# Side-chain replacements in a minibinder for an MSMEG_0572 family protein

The target is an MSMEG_0572 family protein from the Terrabacteria group, or possibly one domain of it. Its site combines helices rich in charged and polar side chains with neighboring loops.

Target sequence: MAKVQVGDSLYSKNKIFPDHKAEPGQRALVQIHGMFTEASVTLIALLTATRLQRKGFETSILLYGPSGVLLGSGTKGYPKVGDEFYPGHLAHSQRLTQFMKEGGKVYVCQFGLGATGFREEDLLEGVIPVDPLDVLDISLDHYKSGAFIMGTWM

Starting binder, a helical design of 64 residues: DLFEKLEKILDKGPKSSKELIKALDEAWDLIEEYEKEPGFTKEDAKRAFIIYDLIEEDWYAKNV

This is the structural model for those sequences.
């Protein structure tokens, strides 16, 4: 039986697509927004961003909307994902912290902070508050450079 | 070293969800301890957190 390798999911032995890796300098942007009650959507976005970065993409996360802002603050009101059957699952803020510790960049809309009653002091270490006018320009900058862009838009 | 300690946790493998929480907390604390050492790089963090993720994934694959 083949040994599980670092960088593979334990489910990767059923993999049927080639292992795509980034080209040198290729970027990715993951936009996270929407309602915090869709916790599984946010989890998949965080895992995808982490895996994009591990595949070699220069990866950024852009947080906006109420769920994005709550995630970036890390300390207030974000619902737990899991139950007593699956209690080992990390809080979404810990997944974000993991992403940043691995070298990822995280931006959050300053307007969204104020609108939800959060302050920059509430942010997880490393999260970069940005001007609302930069929110779109971050995405356009990535688009213009040919980045892979995905979002949790509904 | 950090990677040897993390791989021992992975190889032992938690037997219950309670043991999984303990193992993941220990692994997280080990990573935070070692990141204080001079010379700990973002590549070291990446390698360490990949092993951390494997601890969780291995348990999930065996127990769910």
């Amino acid at each position: 039986m083949a040994k599980v390798q670092v960088g593979d999911s334990l489910y990767s032995k059923n993999k049927i697509f080639p292992d795509h890796k980034a080209e040198p300098g290729q970027r990715a942007l993951v936009q996270i927004h929407g309602m915090f009650t869709e916790a599984s959507v946010t989890l998949i976005a965080l895992l995808t961003a982490t895996r994009l970065q591990r595949k070699g993409f220069e990866t950024s996360i852009l947080l906006y909307g109420p769920s994005g802002v709550l995630l970036g603050s890390g300390t207030k009101g974000y619902p737990k994902v899991g139950d007593e059957f699956y209690p080992g699952h990390l809080a979404h803020s810990q997944r974000l912290t993991q992403f940043m510790k691995e070298g990822g960049k995280v931006y959050v809309c300053q307007f969204g902070l104020g609108a939800t009653g959060f302050r920059e002091e509430d942010l997880l270490e490393g999260v970069i508050p940005v001007d609302p006018l930069d929110v779109l320009d971050i995405s356009l900058d990535h688009y213009k450079s040919g980045a892979f862009i995905m979002g949790t838009w509904m | 070293d950090l990677f040897e300690k993390l791989e021992k946790i992975l190889d032992k493998g938690p037997k219950s969800s309670k043991e999984l929480i303990k193992a993941l907390d220990e692994a997280w604390d080990l990573i935070e301890e070692y990141e204080k050492e001079p010379g700990f790089t973002k590549e070291d963090a990446k390698r360490a957190f990949i092993i951390y993720d494997l601890i969780e994934e291995d348990w999930y694959a065996k127990n769910v």

All structures here are computed, and every statement about binding rests on prediction rather than measurement. Each trial modifies the current lead, initially the starting design, and is compared with it.

## Trial 1: K46R

What does arginine in place of lysine do in binder helix 3?

Prediction: The rank is about the same. R46 keeps the contact with target E102, hydrogen-bonds to its backbone and reaches target R54, yet these additions bring no clear advantage.

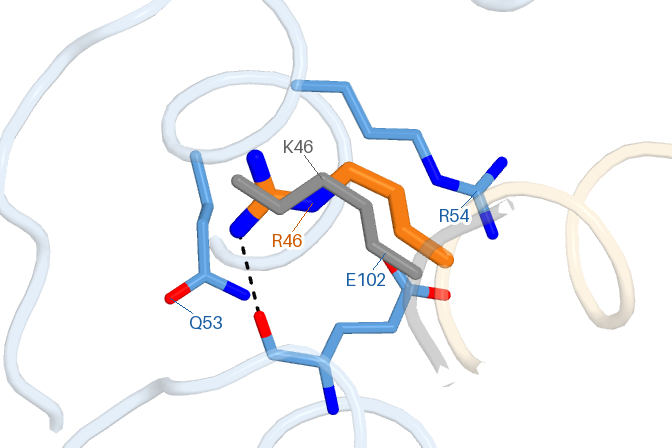
K46R, with the old side chain gray, the new one orange, and target Q53, R54 and E102 blue. Only one of the repeated predictions is pictured each time, with dashes for its possible hydrogen bonds; the text counts only contacts that most of the models share.

## Trial 2: L24F/F49Y/E57R

How do these replacements across helices 2 and 3 fare?

Prediction: The variant is a far poorer predicted binder, with no reliable placement. In the lead, L24 grazes target G88, F49 rests against target Q98, K101 and E102, and E57 pairs with target R51. Charge reversal may contribute, but no replacement is isolated.

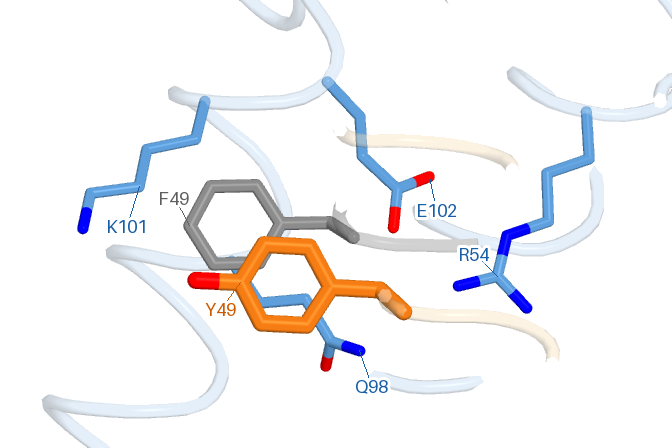
F49Y beside target R54, Q98, K101 and E102.

## Trial 3: F49W

What follows from a larger ring in helix 3?

Prediction: F49W is expected to hurt binding. The docking becomes uncertain, perhaps because tryptophan fits poorly where phenylalanine meets target Q98, K101 and E102.

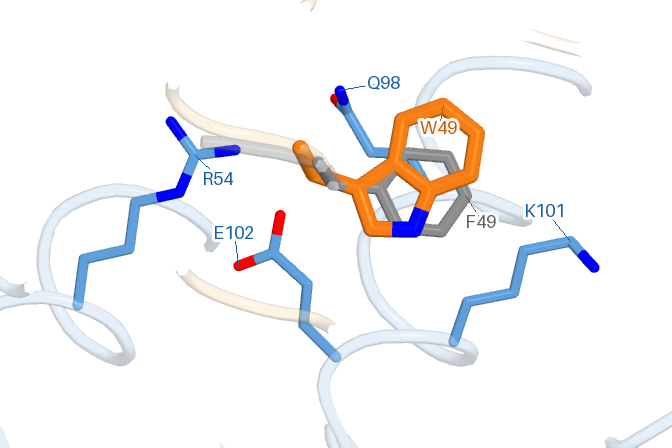
F49W with target R54, Q98, K101 and E102.

## Trial 4: L20M

Does a more flexible hydrophobic side chain in helix 2 matter?

Prediction: Modelled binding is essentially unchanged. Neither leucine nor methionine touches the target consistently, which likely explains the tolerance.

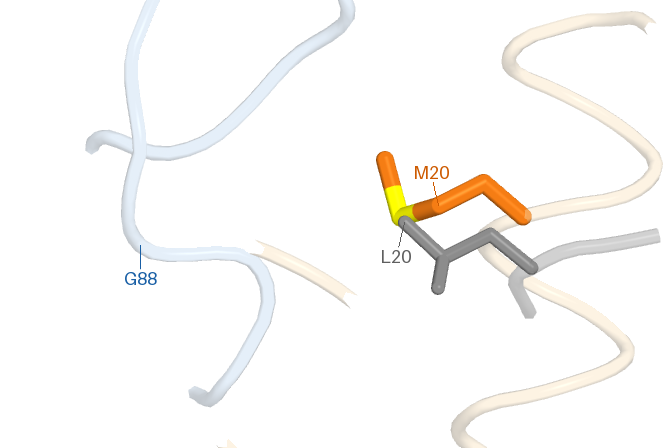
L20M near target G88.

## Trial 5: W28S

How does serine compare with tryptophan in helix 2?

Prediction: W28S is predicted to diminish binding greatly. W28 lies across target L90, Q94, T97 and Q98. Serine presumably cannot cover that surface, and no convincing complex emerges.

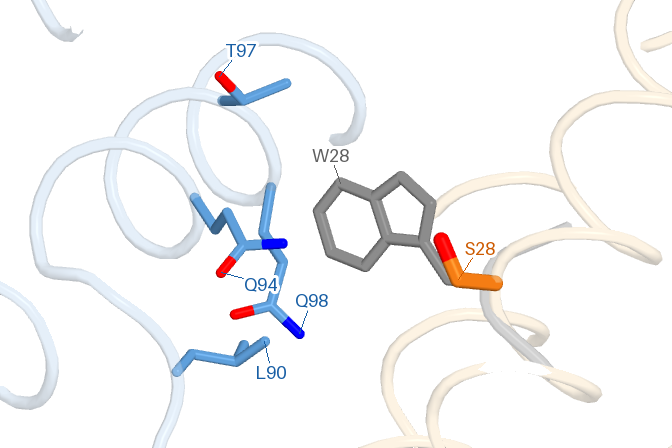
W28S overlaid on the lead's pose, with target L90, Q94, T97 and Q98.

## Trial 6: S17A

What happens when this helix 2 residue loses its hydroxyl?

Prediction: The design ranks about level. Serine sits against target P87, whereas alanine only brushes target E84 and F85, so the hydroxyl seems dispensable.

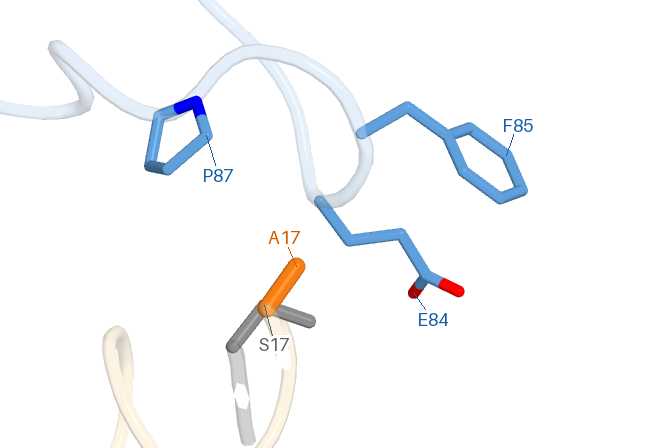
S17A with target E84, F85 and P87.

## Trial 7: Y60V

What does a smaller side chain do late in helix 3?

Prediction: Expected binding hardly changes. Tyrosine's packing against target Y86 gives way to a glancing contact with target Y11. New contacts from binder L54 and E57 to target S9 may compensate.

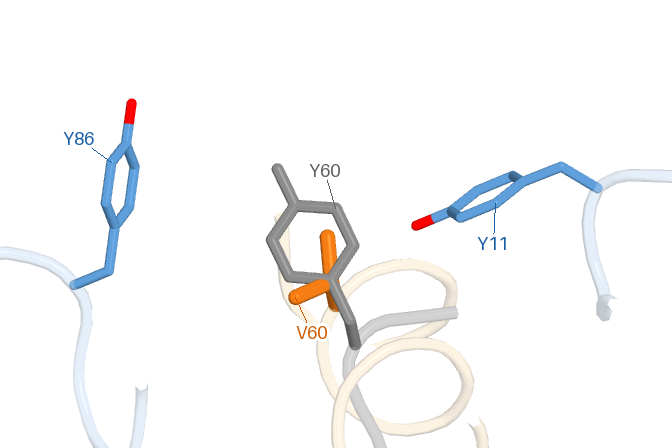
Y60V beside target Y11 and Y86.

## Trial 8: K46Y

How does an aromatic ring fare at binder position 46?

Prediction: K46Y ranks far lower. Lysine lies against target E102, while the tyrosine variant has no dependable pose. Since arginine is tolerated, this position seems to suit a flexible, positive side chain.

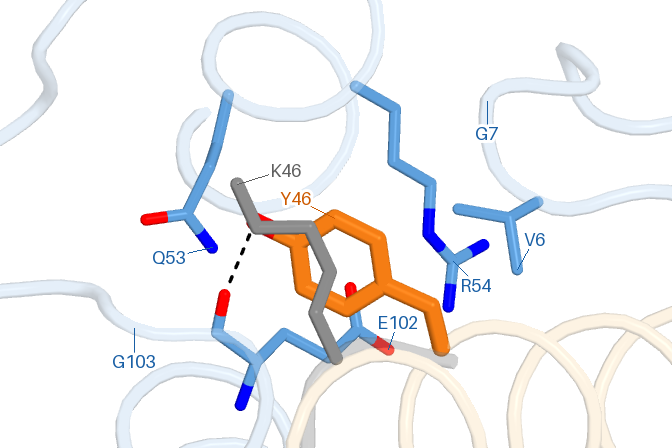
K46Y among target V6, G7, Q53, R54, E102 and G103.

## Trial 9: L20Y/E56W/A61T

What comes of enlarging side chains in helices 2 and 3 together?

Prediction: The rank barely moves. W56 trades glutamate's polar bonds to target H89 and R95 for packing against target P87. T61 meets target Y11, and Y20 makes no lasting contact. Gains and losses may cancel.

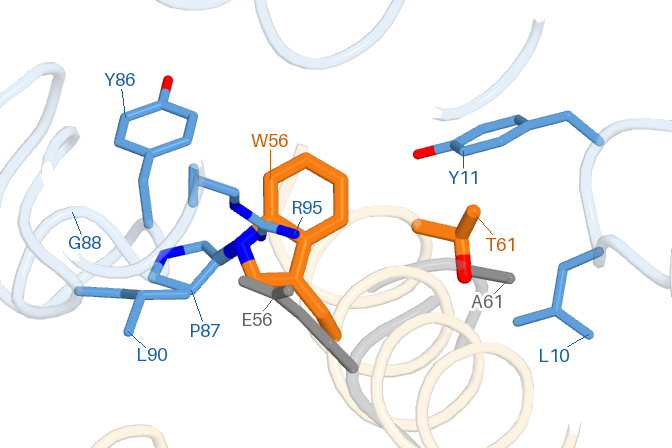
E56W/A61T with target residues including Y11, P87 and R95.

## Trial 10: V64L

Does leucine at the binder's C-terminus make a difference?

Prediction: V64L is about neutral for predicted binding. Valine only skims target F85 and leucine finds no steady partner, suggesting a peripheral position.

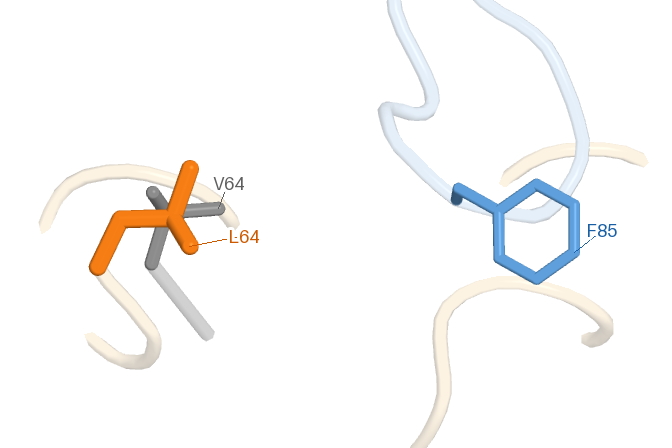
V64L near target F85.

## Trial 11: E32A

What is the effect of trimming a helix 2 glutamate to alanine?

Prediction: The result is a poorer predicted binder. Alanine cannot form the salt bridge from E32 to target K101, a plausible reason why the placement becomes uncertain.

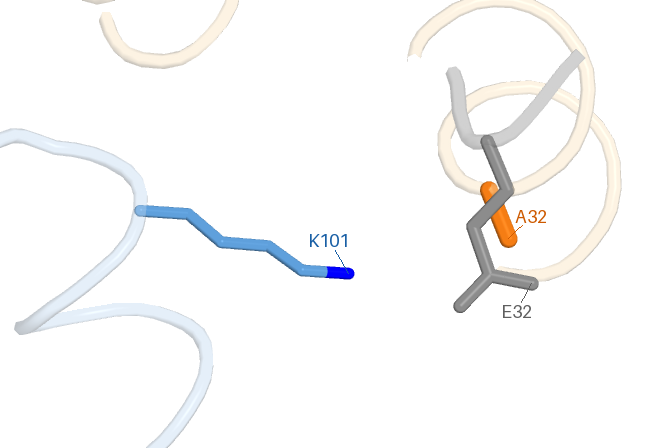
E32A beside target K101.

## Trial 12: E35Q

How does an amide compare with an acid one turn along?

Prediction: E35Q is expected to hurt binding, and its pose is unreliable. E35 both lies against target K101 and forms a salt bridge with it. Glutamine is similar in size, so charge is probably what matters.

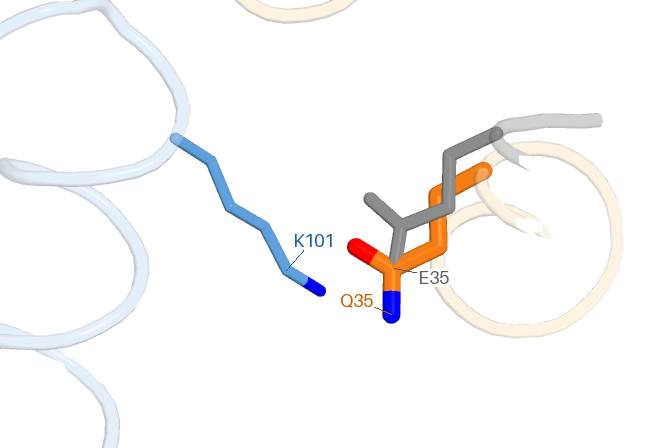
E35Q beside target K101.

## Trial 13: D53L/E57Y/Y60W

What does a more hydrophobic helix 3 do?

Prediction: This combination ranks far lower and cannot be docked with confidence. It removes the salt bridges from D53 to target R54 and R95 and from E57 to target R51, and enlarges the ring beside target Y86. Unpaired arginines could be responsible, though the effects are not separated.

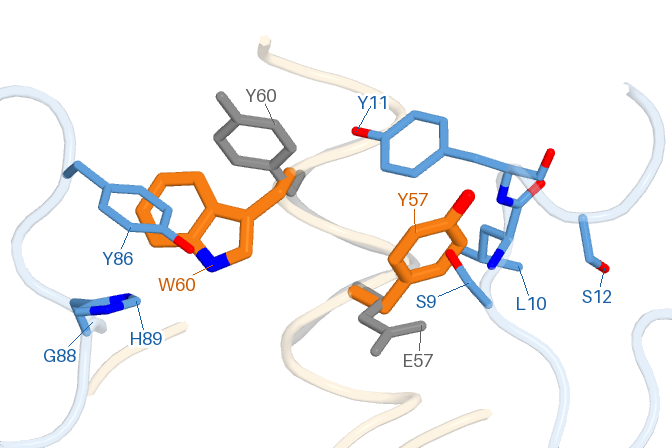
E57Y/Y60W overlaid on the lead's pose, with target residues including L10, Y11 and Y86.

## Trial 14: F49R

How does arginine serve in place of the helix 3 phenylalanine?

Prediction: Binding is predicted to diminish sharply, with no credible pose. Arginine probably cannot reproduce the ring's packing against target Q98, K101 and E102, and nearby positive charges may repel it.

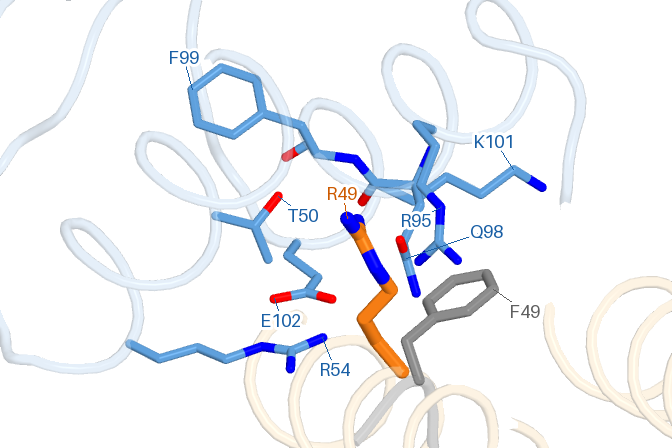
F49R overlaid on the lead's pose, with target residues including R54, Q98, K101 and E102.

## Trial 15: D53F

What if the helix 3 aspartate at position 53 alone becomes aromatic?

Prediction: D53F is a far poorer predicted binder, and its placement is unresolved. Phenylalanine can neither pair with target R54 and R95 nor take over the hydrogen bond to target Q98. Together with trial 13, this suggests that an acid belongs here.

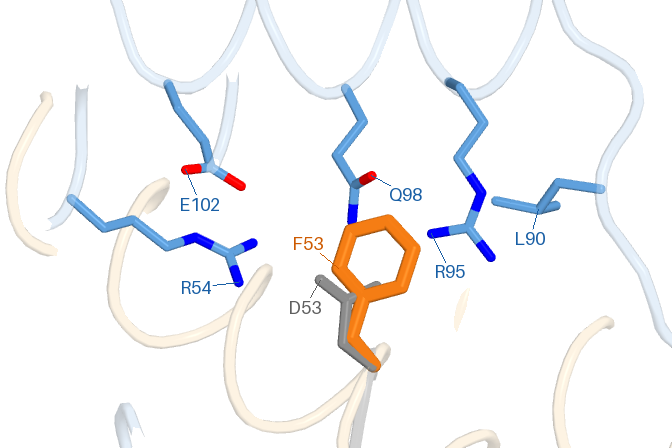
D53F overlaid on the lead's pose, with target R54, L90, R95, Q98 and E102.

## Trial 16: I50T

What does a smaller, polar residue do midway along helix 3?

Prediction: I50T is predicted to boost binding greatly and becomes the current lead. Isoleucine touches target V6 and R54. Threonine nestles against target V4, V6, G7 and D8 and hydrogen-bonds to the G7 backbone, so its hydroxyl plausibly suits this loop's exposed peptide groups. Elsewhere, binder E7, I21 and K42 gain contacts, while E57 loses its salt bridge to target R51.

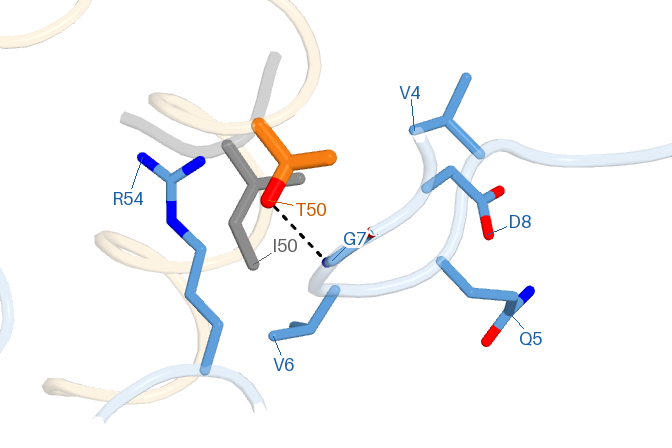
I50T with target V4, Q5, V6, G7, D8 and R54.

## Trial 17: L24K/K46R/Y60H

With T50 in place, how do these replacements in helices 2 and 3 fare?

Prediction: Together they are expected to help binding, and the variant becomes the current lead. K24 exchanges leucine's contact with target H89 for packing and a backbone hydrogen bond at target G88. R46 leaves target Q53 but bonds to the target E102 backbone. H60 keeps target Y86 and loses P87. The new hydrogen bonds may explain the gain, but no replacement can be singled out, and K46R alone is neutral in the starting design.

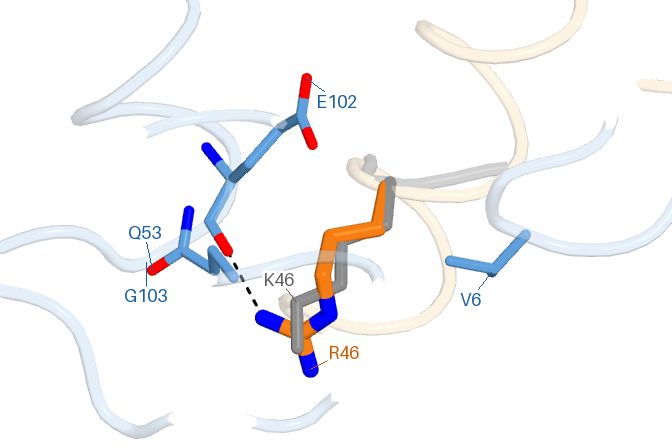
K46R with target V6, Q53, E102 and G103.

## Trial 18: R46K/F49R/T50R

What follows from restoring K46 and placing arginines a turn along helix 3?

Prediction: The variant ranks far lower and has no trustworthy pose, so the lead stays. It gives up the F49 ring, the T50 hydroxyl that bonds to target G7, and the arginine that bonds to target E102. Given trial 14, F49R could be enough to explain the drop.

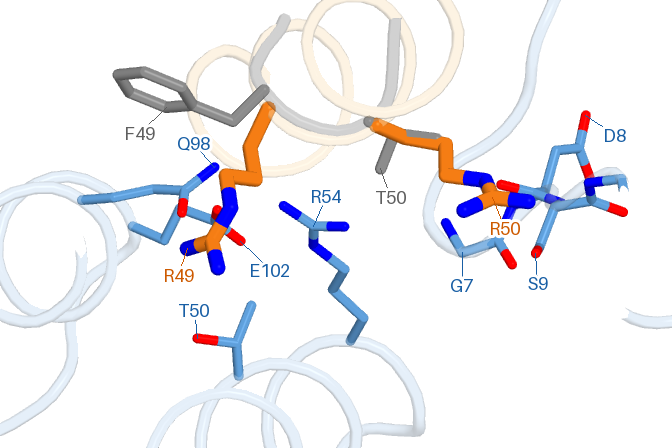
F49R/T50R overlaid on the lead's pose, with target residues including G7, D8, R54, Q98 and E102.

## What this target wants from a binder

The best design overall carries L24K/K46R/I50T/Y60H. It ranks far higher than the start, and its interface is predicted with confidence.

Final sequence: DLFEKLEKILDKGPKSSKELIKAKDEAWDLIEEYEKEPGFTKEDARRAFTIYDLIEEDWHAKNV

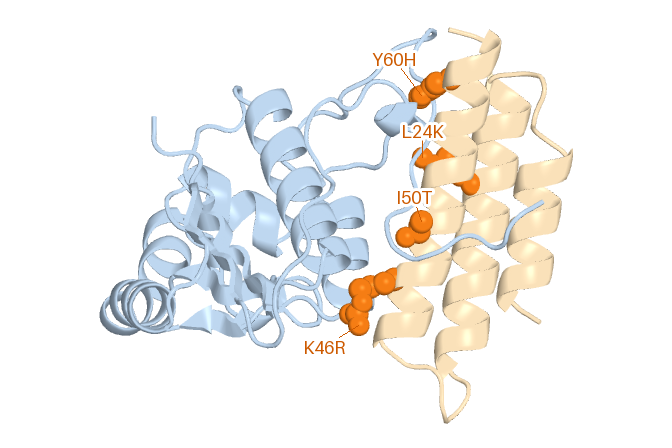
The final complex, with the target pale blue, the binder pale orange and the side chains that differ from the start as orange spheres.

The predictions favor aromatic packing by binder W28 and F49 around target Q98, supported by acids: E32 and E35 for target K101, and D53 for target R54. The clearest gain comes from threonine at binder position 50, which hydrogen-bonds to the target's N-terminal loop. Position 46 suits lysine or arginine, while K24 and H60 are supported only as part of a combination. Binder positions 17, 20, 60 and 64 tolerate the single replacements tried.

The same predictions argue against neutralizing those acids, shrinking W28 to serine, replacing F49 with tryptophan or arginine, or putting tyrosine at position 46.